# Redesigning a nanobody against a YhbY family RNA-binding protein

The target was a YhbY family RNA-binding protein from Clostridia.

Target sequence: MITGKKRARLRAMANGIRPVVNIGKDGINETVLASIEDALEARELIKINVMENSPISIKDAIDLITEKLKAEPIQVIGKRFVIYRRSTRKPRIEV

Starting nanobody, numbered sequentially along the chain: QVQLQESGGGLVQPGGSLRLSCAASGSIFRINSLGWYRQPPGKQREWVATILTSGKAIYADSVKGRFAISRDNAKNTVYLQMNDLKPEDTAVYYCNAGRGRDISWGQGTQVTVSS

The predicted pose of the binder on its target:
Amino acid sequence: MITGKKRARLRAMANGIRPVVNIGKDGINETVLASIEDALEARELIKINVMENSPISIKDAIDLITEKLKAEPIQVIGKRFVIYRRSTRKPRIEV
Amino acid sequence: QVQLQESGGGLVQPGGSLRLSCAASGSIFRINSLGWYRQPPGKQREWVATILTSGKAIYADSVKGRFAISRDNAKNTVYLQMNDLKPEDTAVYYCNAGRGRDISWGQGTQVTVSS
Repeated sequence: MITGKKRARLRAMANGIRPVVNIGKDGINETVLASIEDALEARELIKINVMENSPISIKDAIDLITEKLKAEPIQVIGKRFVIYRRSTRKPRIEV
Repeated sequence: QVQLQESGGGLVQPGGSLRLSCAASGSIFRINSLGWYRQPPGKQREWVATILTSGKAIYADSVKGRFAISRDNAKNTVYLQMNDLKPEDTAVYYCNAGRGRDISWGQGTQVTVSS
């Protein structure tokens, strides 16, 4: 659990980032989870887009991904959401 | 070494039911969530259902209302109750468990729904 001050900072940073993972017609499969895992380790704070043709709702996608990957949900904007997890290899966002 | 073992698959007529089991060989307390995926013939593996550590069950739209995921922590077992089965549910069903970046898969159990 991150602090309120840290969360507010992460939300501000999230406004300036672009989606790096799309969840499409195949939903959340092993490939998508691996892509999100890699993106979290590389960037720590990432934005994910849930495409219109996806069989999973944005709310269920957030719950599944944050639980499976132990990431913190930061922000939800329309069909997009932002998650955070401190990288084990190369931490770069310190708050 | 296999940490997950599925069972309970088989051949069933449309409208029928099956209950899949997934026995975990490790401590289930280290698993954050447990899920079921399936691979239909000639297709990629697709998500079916997940039970979160909170106990919340999440389902793909195609199985909502027909499938129910549950777990028994005393037996280290996850279940998938499949009701009102349809030919499109035919697939190899896989159990999975995640621990941070470690995601484990079972060997799979075949479910065939055929009239």

All structures and outcomes described here were computed, not measured in a laboratory.

## Step 1: I31L + N32Y

The binder's Ile31 and Asn32, both in CDR1, had no steady contact with the target. Replacing them left the score about level with the starting design, which was retained. Neither new side chain engaged the target, which may explain the tie, although the binder's Ser33 and Arg101 picked up contacts.

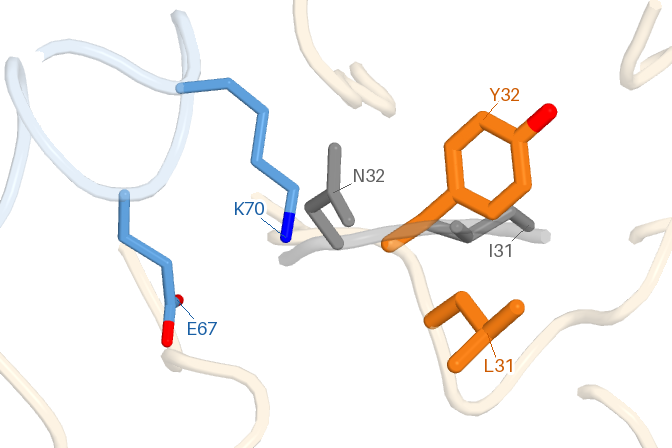
I31L + N32Y near target Glu67 and Lys70, with old side chains gray, new ones orange and target residues blue. Throughout, dashed lines are the polar contacts of just the one model drawn; only those that persist from model to model count as bonds in the text.

## Step 2: N32Y + R99P

Like Asn32, the binder's Arg99 in CDR3 had no steady partner. The variant tied with the start and was set aside. Tyr32 again went unpaired, while Pro99 only grazed target Lys68. The binder's Arg101 gained bonds to target Glu37 and Asp38, without evident benefit.

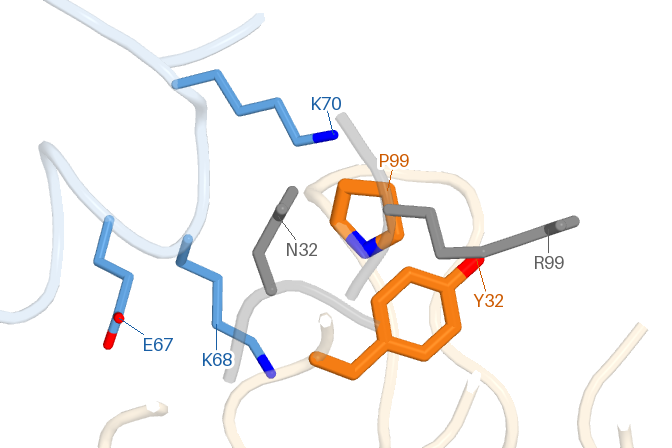
R99P + N32Y with target Glu67, Lys68 and Lys70.

## Step 3: I28L + I103D

Neither the binder's Ile28 in CDR1 nor its Ile103 in CDR3 touched the target consistently. The score was essentially unchanged, so the start stayed in place. Leu28 made no lasting contact, but Asp103 formed a salt bridge with target Lys68. Such a pair can yield little net gain, because both charges must give up some surrounding water.

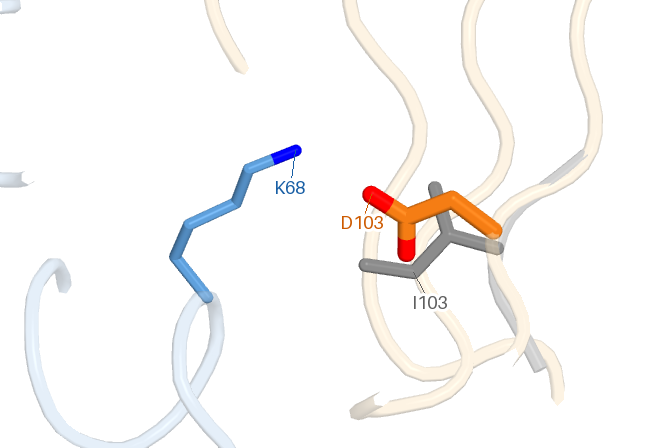
I103D beside target Lys68, with the old binder laid onto the new pose.

## Step 4: T53A + R101F

The binder's Thr53, in CDR2, hydrogen-bonded to and packed against target Glu67. Its Arg101, in CDR3, formed salt bridges with target Glu37 and Glu41 and a hydrogen bond with Thr88, though it lay near the like-charged Arg85.

The variant was inferior to the start by the score and was dropped. It could not be placed confidently on the target. Alanine lacks a hydroxyl and phenylalanine a charge, so either replacement could have cost a polar anchor.

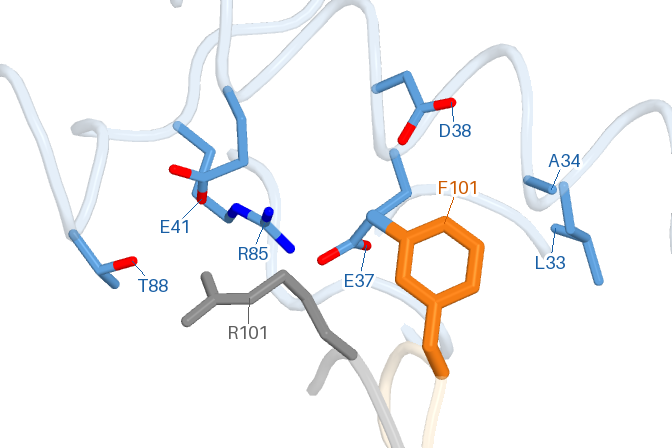
R101F amid target residues including Glu37, Asp38, Glu41 and Arg85.

## Step 5: G100W + R101T

The binder's Gly100 in CDR3 brushed target Lys68, Leu69 and Lys70, while Arg101 paired with target Glu37 and Glu41. This design scored as inferior to the start and was discarded. With no reliable pose, the cause remained uncertain: tryptophan may have crowded the loop, and threonine cannot supply arginine's salt bridges.

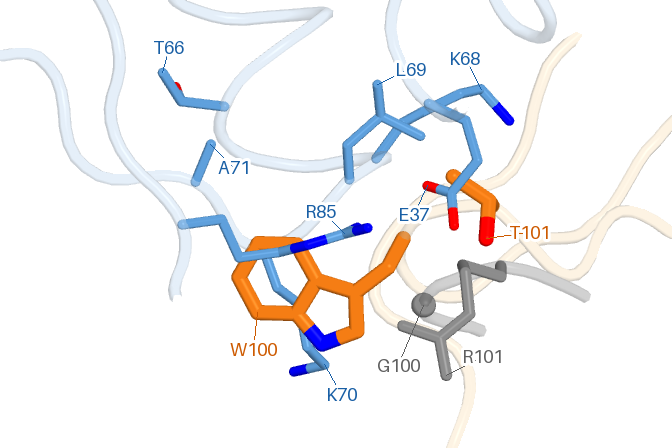
G100W + R101T near target Glu37, Lys68, Leu69 and Lys70, with the variant laid onto the earlier pose.

## Step 6: N32L + R101F

These replacements affected the binder's unpaired Asn32 and its Arg101, the partner of target Glu37 and Glu41. By the score, the result was inferior to the start, which was kept. No trustworthy pose emerged. Since Asn32 had no contact to lose, suspicion fell on removing the arginine, although leucine might also have disturbed CDR1.

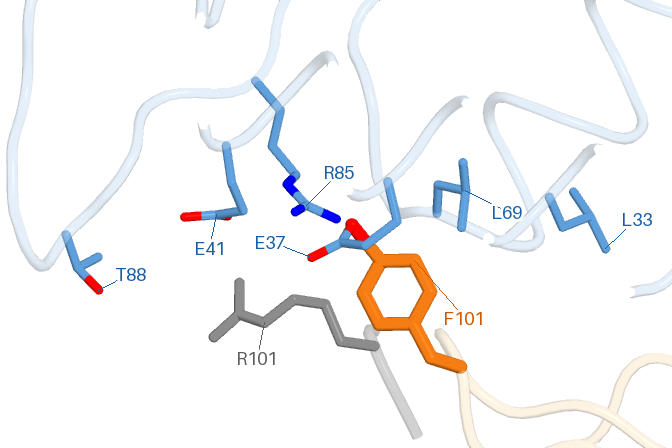
R101F near target Leu33, Glu37, Glu41 and Arg85.

## Step 7: N32Y + I103D

The binder's Asn32 and Ile103 both lacked steady target contacts. Their replacement scored on a par with the start and was not adopted. As in earlier steps, Tyr32 found no partner, and Asp103 made a salt bridge to target Lys68 that apparently added little in this setting.

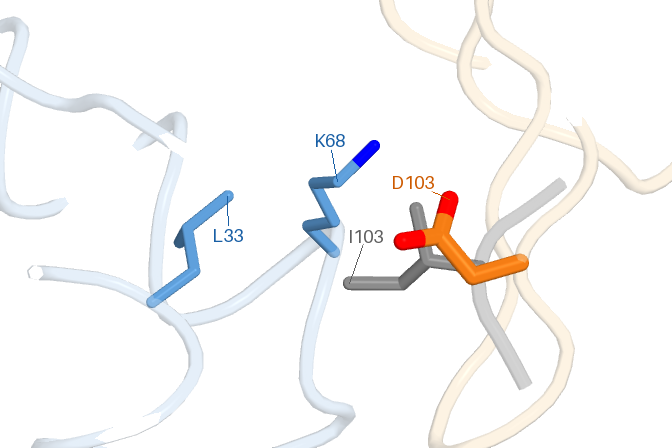
I103D with target Leu33 and Lys68.

## Step 8: T53V + G98N

The binder's Thr53 hydrogen-bonded to target Glu67, and Gly98 in CDR3 lightly touched target Lys68. The pair proved inferior to the start by the score and was rejected. Its placement was uncertain. Valine keeps threonine's shape but lacks the hydroxyl, so the lost hydrogen bond was a plausible cause. Asparagine could equally have strained a loop that needed glycine's flexibility.

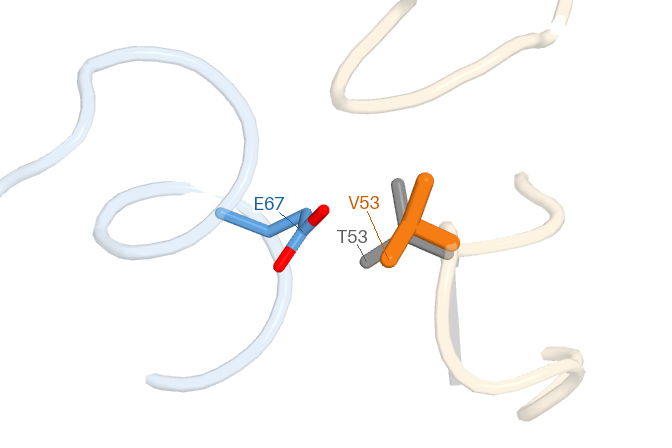
T53V beside target Glu67, with the variant laid onto the earlier pose.

## Step 9: K56Q + N96R

The binder's Lys56 in CDR2 formed a salt bridge with target Asp63, and Asn96 in CDR3 hydrogen-bonded to target Lys68. The score hardly moved, and the start remained the best design so far. The nanobody took a different pose, with Gln56 skimming target Leu64 and Lys68 and Arg96 unpaired. The tie therefore said little about what the old bonds were worth in the original pose.

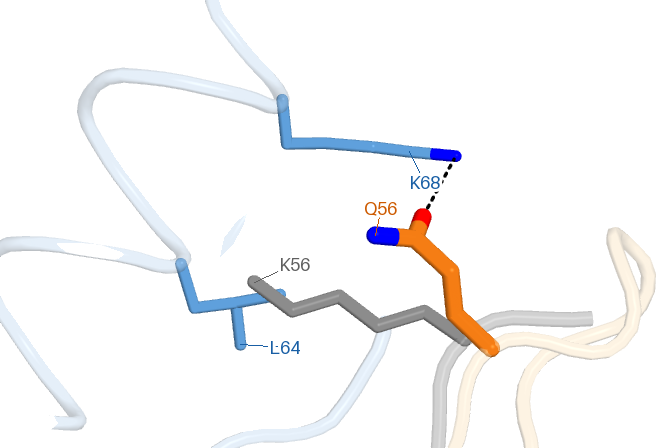
K56Q near target Leu64 and Lys68, with the old binder laid onto the new pose.

## Step 10: Y59V + R99P

Neither the binder's Tyr59 in CDR2 nor its Arg99 had a steady target contact. This variant was far superior to the start by the score and became the best design so far.

Val59 only grazed target Pro55, and Pro99 target Lys68. The larger changes were in the binder's framework: Glu46 packed against target Asp26, while Trp47 gained a backbone hydrogen bond to Asp26 and contact with Pro55. A smaller residue at 59 may have let the framework settle against these target loops, and proline may have stiffened CDR3. R99P had not helped in step 2, but neither replacement was tested alone.

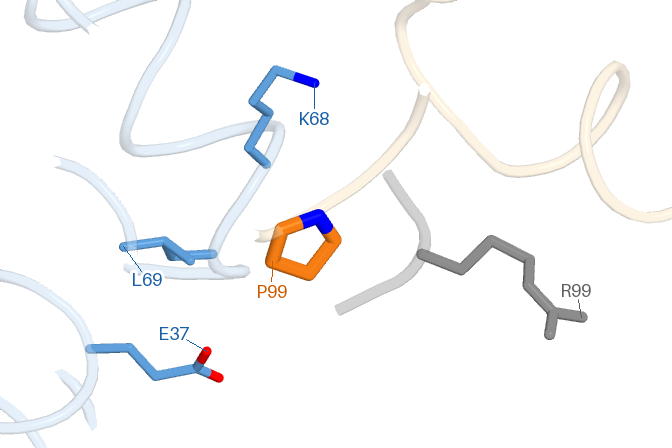
R99P near target Glu37, Lys68 and Leu69, with the old binder laid onto the new pose.

## Step 11: S33N + R101G

In the design carrying Y59V + R99P, Ser33 of CDR1 made a backbone hydrogen bond with target Lys68, and Arg101 formed salt bridges with target Glu37 and Asp38. Changing both gave a far inferior score, and the variant was dropped. It had no dependable pose. Glycine removed the charged side chain entirely, and asparagine may have been too large for the serine's place.

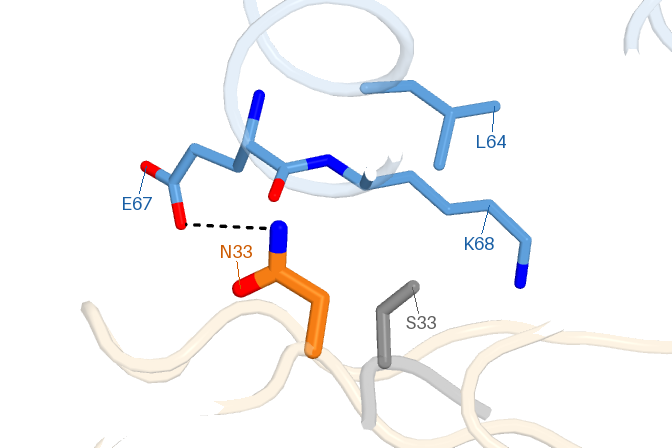
S33N near target Leu64, Glu67 and Lys68.

## Step 12: L52Y + T53Y

In the binder's CDR2, Leu52 rested on target Asp63 and Glu67, while Thr53 hydrogen-bonded to Glu67 through both backbone and side chain. The variant was far inferior to the best design so far by the score and went no further. No convincing pose was found. Two aromatic rings probably did not fit so close to the target helix, and tyrosine's hydroxyl lies too far out to stand in for threonine's.

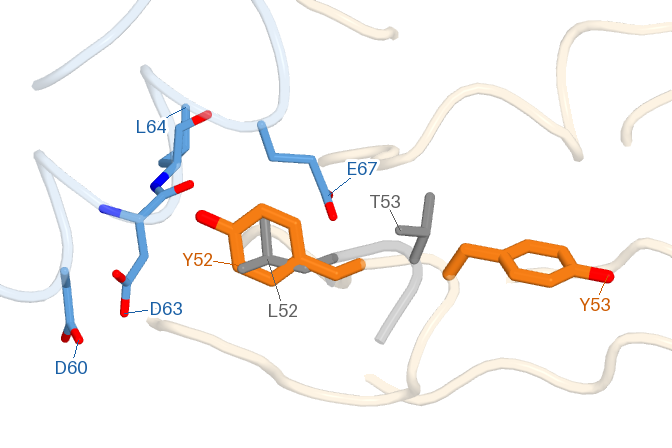
L52Y + T53Y against target Asp60, Asp63, Leu64 and Glu67, with the variant laid onto the earlier pose.

## Step 13: S33H + I58F

The binder's Ser33 had its backbone bond to target Lys68, and Ile58 in CDR2 packed against target Ile56 and Asp60. By the score, this pair was far inferior to the best design so far, which stood. The complex could not be modelled with confidence. Both replacements put rings at existing contacts, so crowding at either site was a reasonable guess.

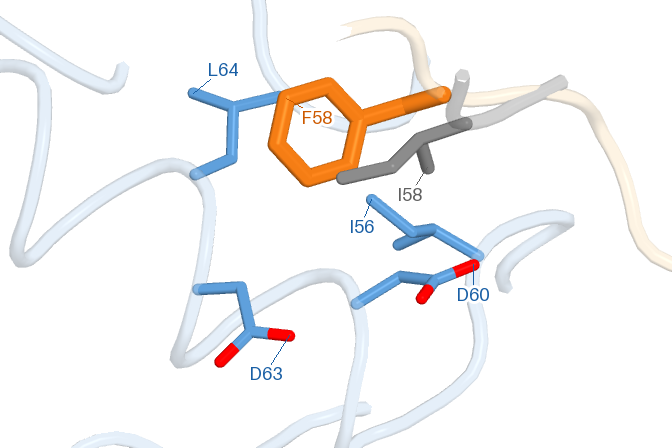
I58F among target Ile56, Asp60, Asp63 and Leu64.

## Step 14: T50R + L52G

The binder's Thr50 in CDR2 lay against target Leu64, and Leu52 against target Asp63 and Glu67. The result scored as far inferior to the best design so far and was discarded. Its position on the target was unresolved. Arginine's long, charged side chain likely suited the nonpolar Leu64 poorly, while glycine offered nothing to replace leucine's packing.

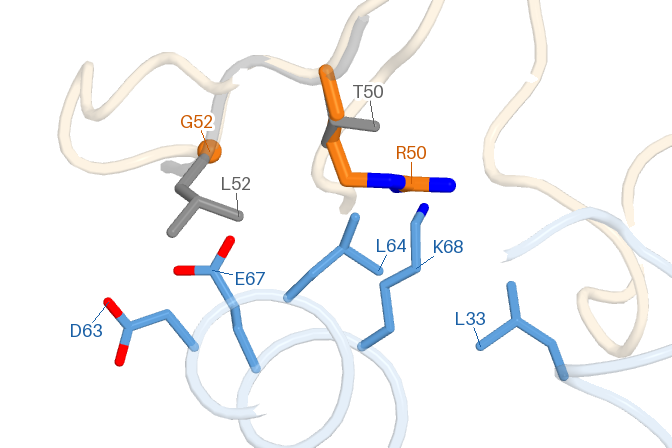
T50R + L52G near target Asp63, Leu64, Glu67 and Lys68, with the variant laid onto the earlier pose.

## Step 15: I31L + L34V

In the binder's CDR1, Ile31 made only glancing contact with target Lys70, and Leu34 had no steady contact. The variant was superior by the score and became the best design so far, carrying Y59V + R99P with it. Neither new residue touched the target consistently, so contacts did not explain the gain. An effect on the nanobody's own packing or loop shape was possible.

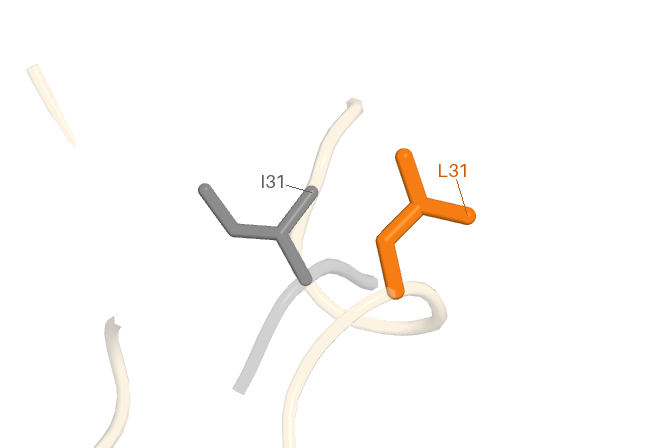
I31L, with no target residue close enough to be drawn.

## Step 16: N32Y + I103D

In the updated design, the binder's Asn32 was still unpaired, but Ile103 packed against target Lys68. The score rated the variant superior to the best design so far, and both replacements were carried forward.

Tyr32 made no steady contact. Asp103 formed a salt bridge with target Lys68, while the binder's Gly100 lost a backbone bond to that lysine. The same pair had made no difference in step 7, so its value depended on the surrounding sequence. The intervening replacements may have positioned the salt bridge better, although an indirect contribution from Tyr32 could not be excluded.

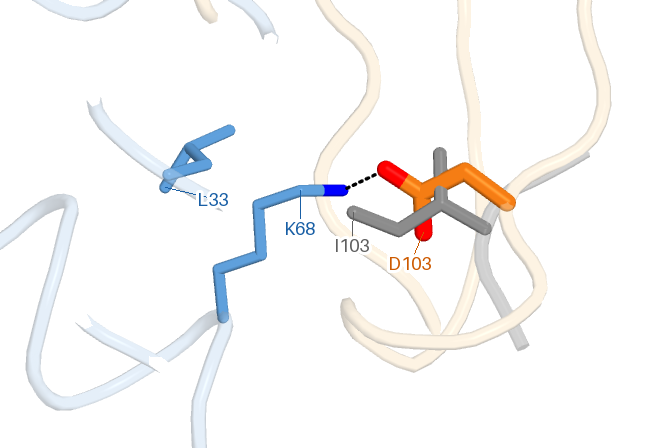
I103D alongside target Leu33 and Lys68.

## Step 17: L52I + I58V

The binder's Leu52 packed against target Asp63 and Glu67, and its Ile58 against target Ile56 and Asp60. This variant was far inferior to the best design so far by the score and was not kept.

The pose shifted. Ile52 now met target Leu64, Glu67 and Lys68, and Val58 added Leu64 to the old contacts. The binder's Ser33 and Trp47 gained contacts, but Tyr37 lost its packing on target Asn29, and Arg45 lost its backbone bond to Asn29 and its packing on Glu30. Small changes in CDR2 shape apparently moved the framework out of a better fit.

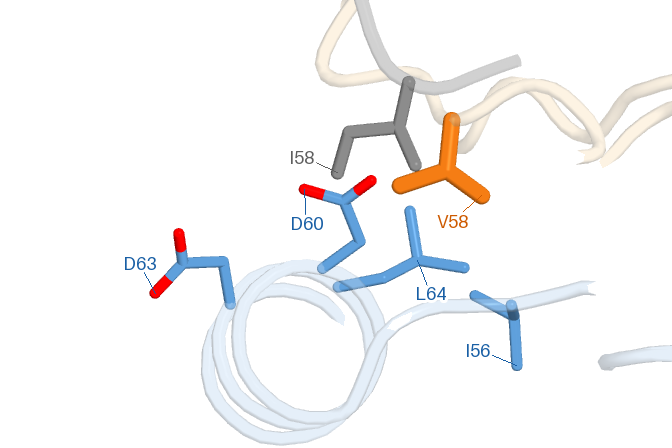
I58V among target Ile56, Asp60, Asp63 and Leu64.

## The resulting design

The best design overall came from step 16 and carried I31L + N32Y + L34V + Y59V + R99P + I103D. It was far superior to the start by the score, with a moderately confident predicted interface.

Final sequence: QVQLQESGGGLVQPGGSLRLSCAASGSIFRLYSVGWYRQPPGKQREWVATILTSGKAIVADSVKGRFAISRDNAKNTVYLQMNDLKPEDTAVYYCNAGPGRDDSWGQGTQVTVSS

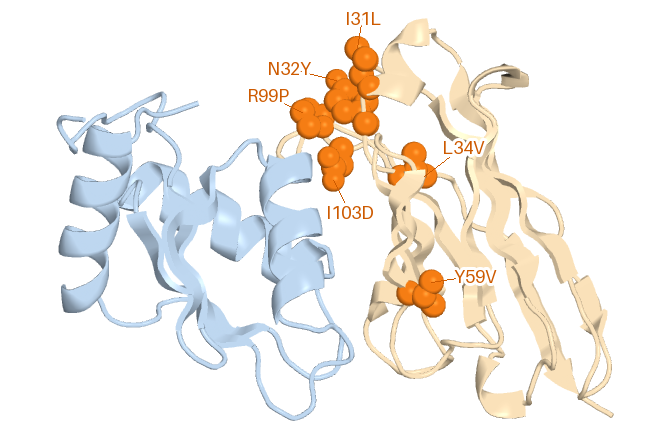
The whole final complex, with the target pale blue, the binder pale orange and side chains that differ from the start as orange spheres.

## What this target wants from a binder

The predictions favored a broad contact that included the nanobody's framework. The binder's aromatic Trp47 covered target Gly27, Pro55, Ile56 and Leu64. Its Tyr37 met target Asn29, while Arg45 and Trp105 gathered around target Glu30, the arginine supplying a complementary charge.

Along the target stretch from Asp60 to Glu67, the favored CDR2 had a compact Thr50, precisely shaped aliphatic side chains in Leu52 and Ile58, a hydrogen-bonding Thr53 and a positive Lys56 facing the aspartates. In CDR3, polar Asn96, the Gly98 backbone and negative Asp103 surrounded target Lys68. Every variant that replaced the binder's Arg101 was inferior, although it retained only packing against target Glu37 in the final model.

The predictions argued against adding rings at binder positions 33, 52, 53 and 58, placing a charge at 50, or removing Thr53 or Arg101. Even conservative replacements at 52 and 58 fared badly together. Because replacements always came in pairs, these warnings about single positions remain inferences. The favored changes lay at the edge of the interface or outside it, leaving its central side chains intact.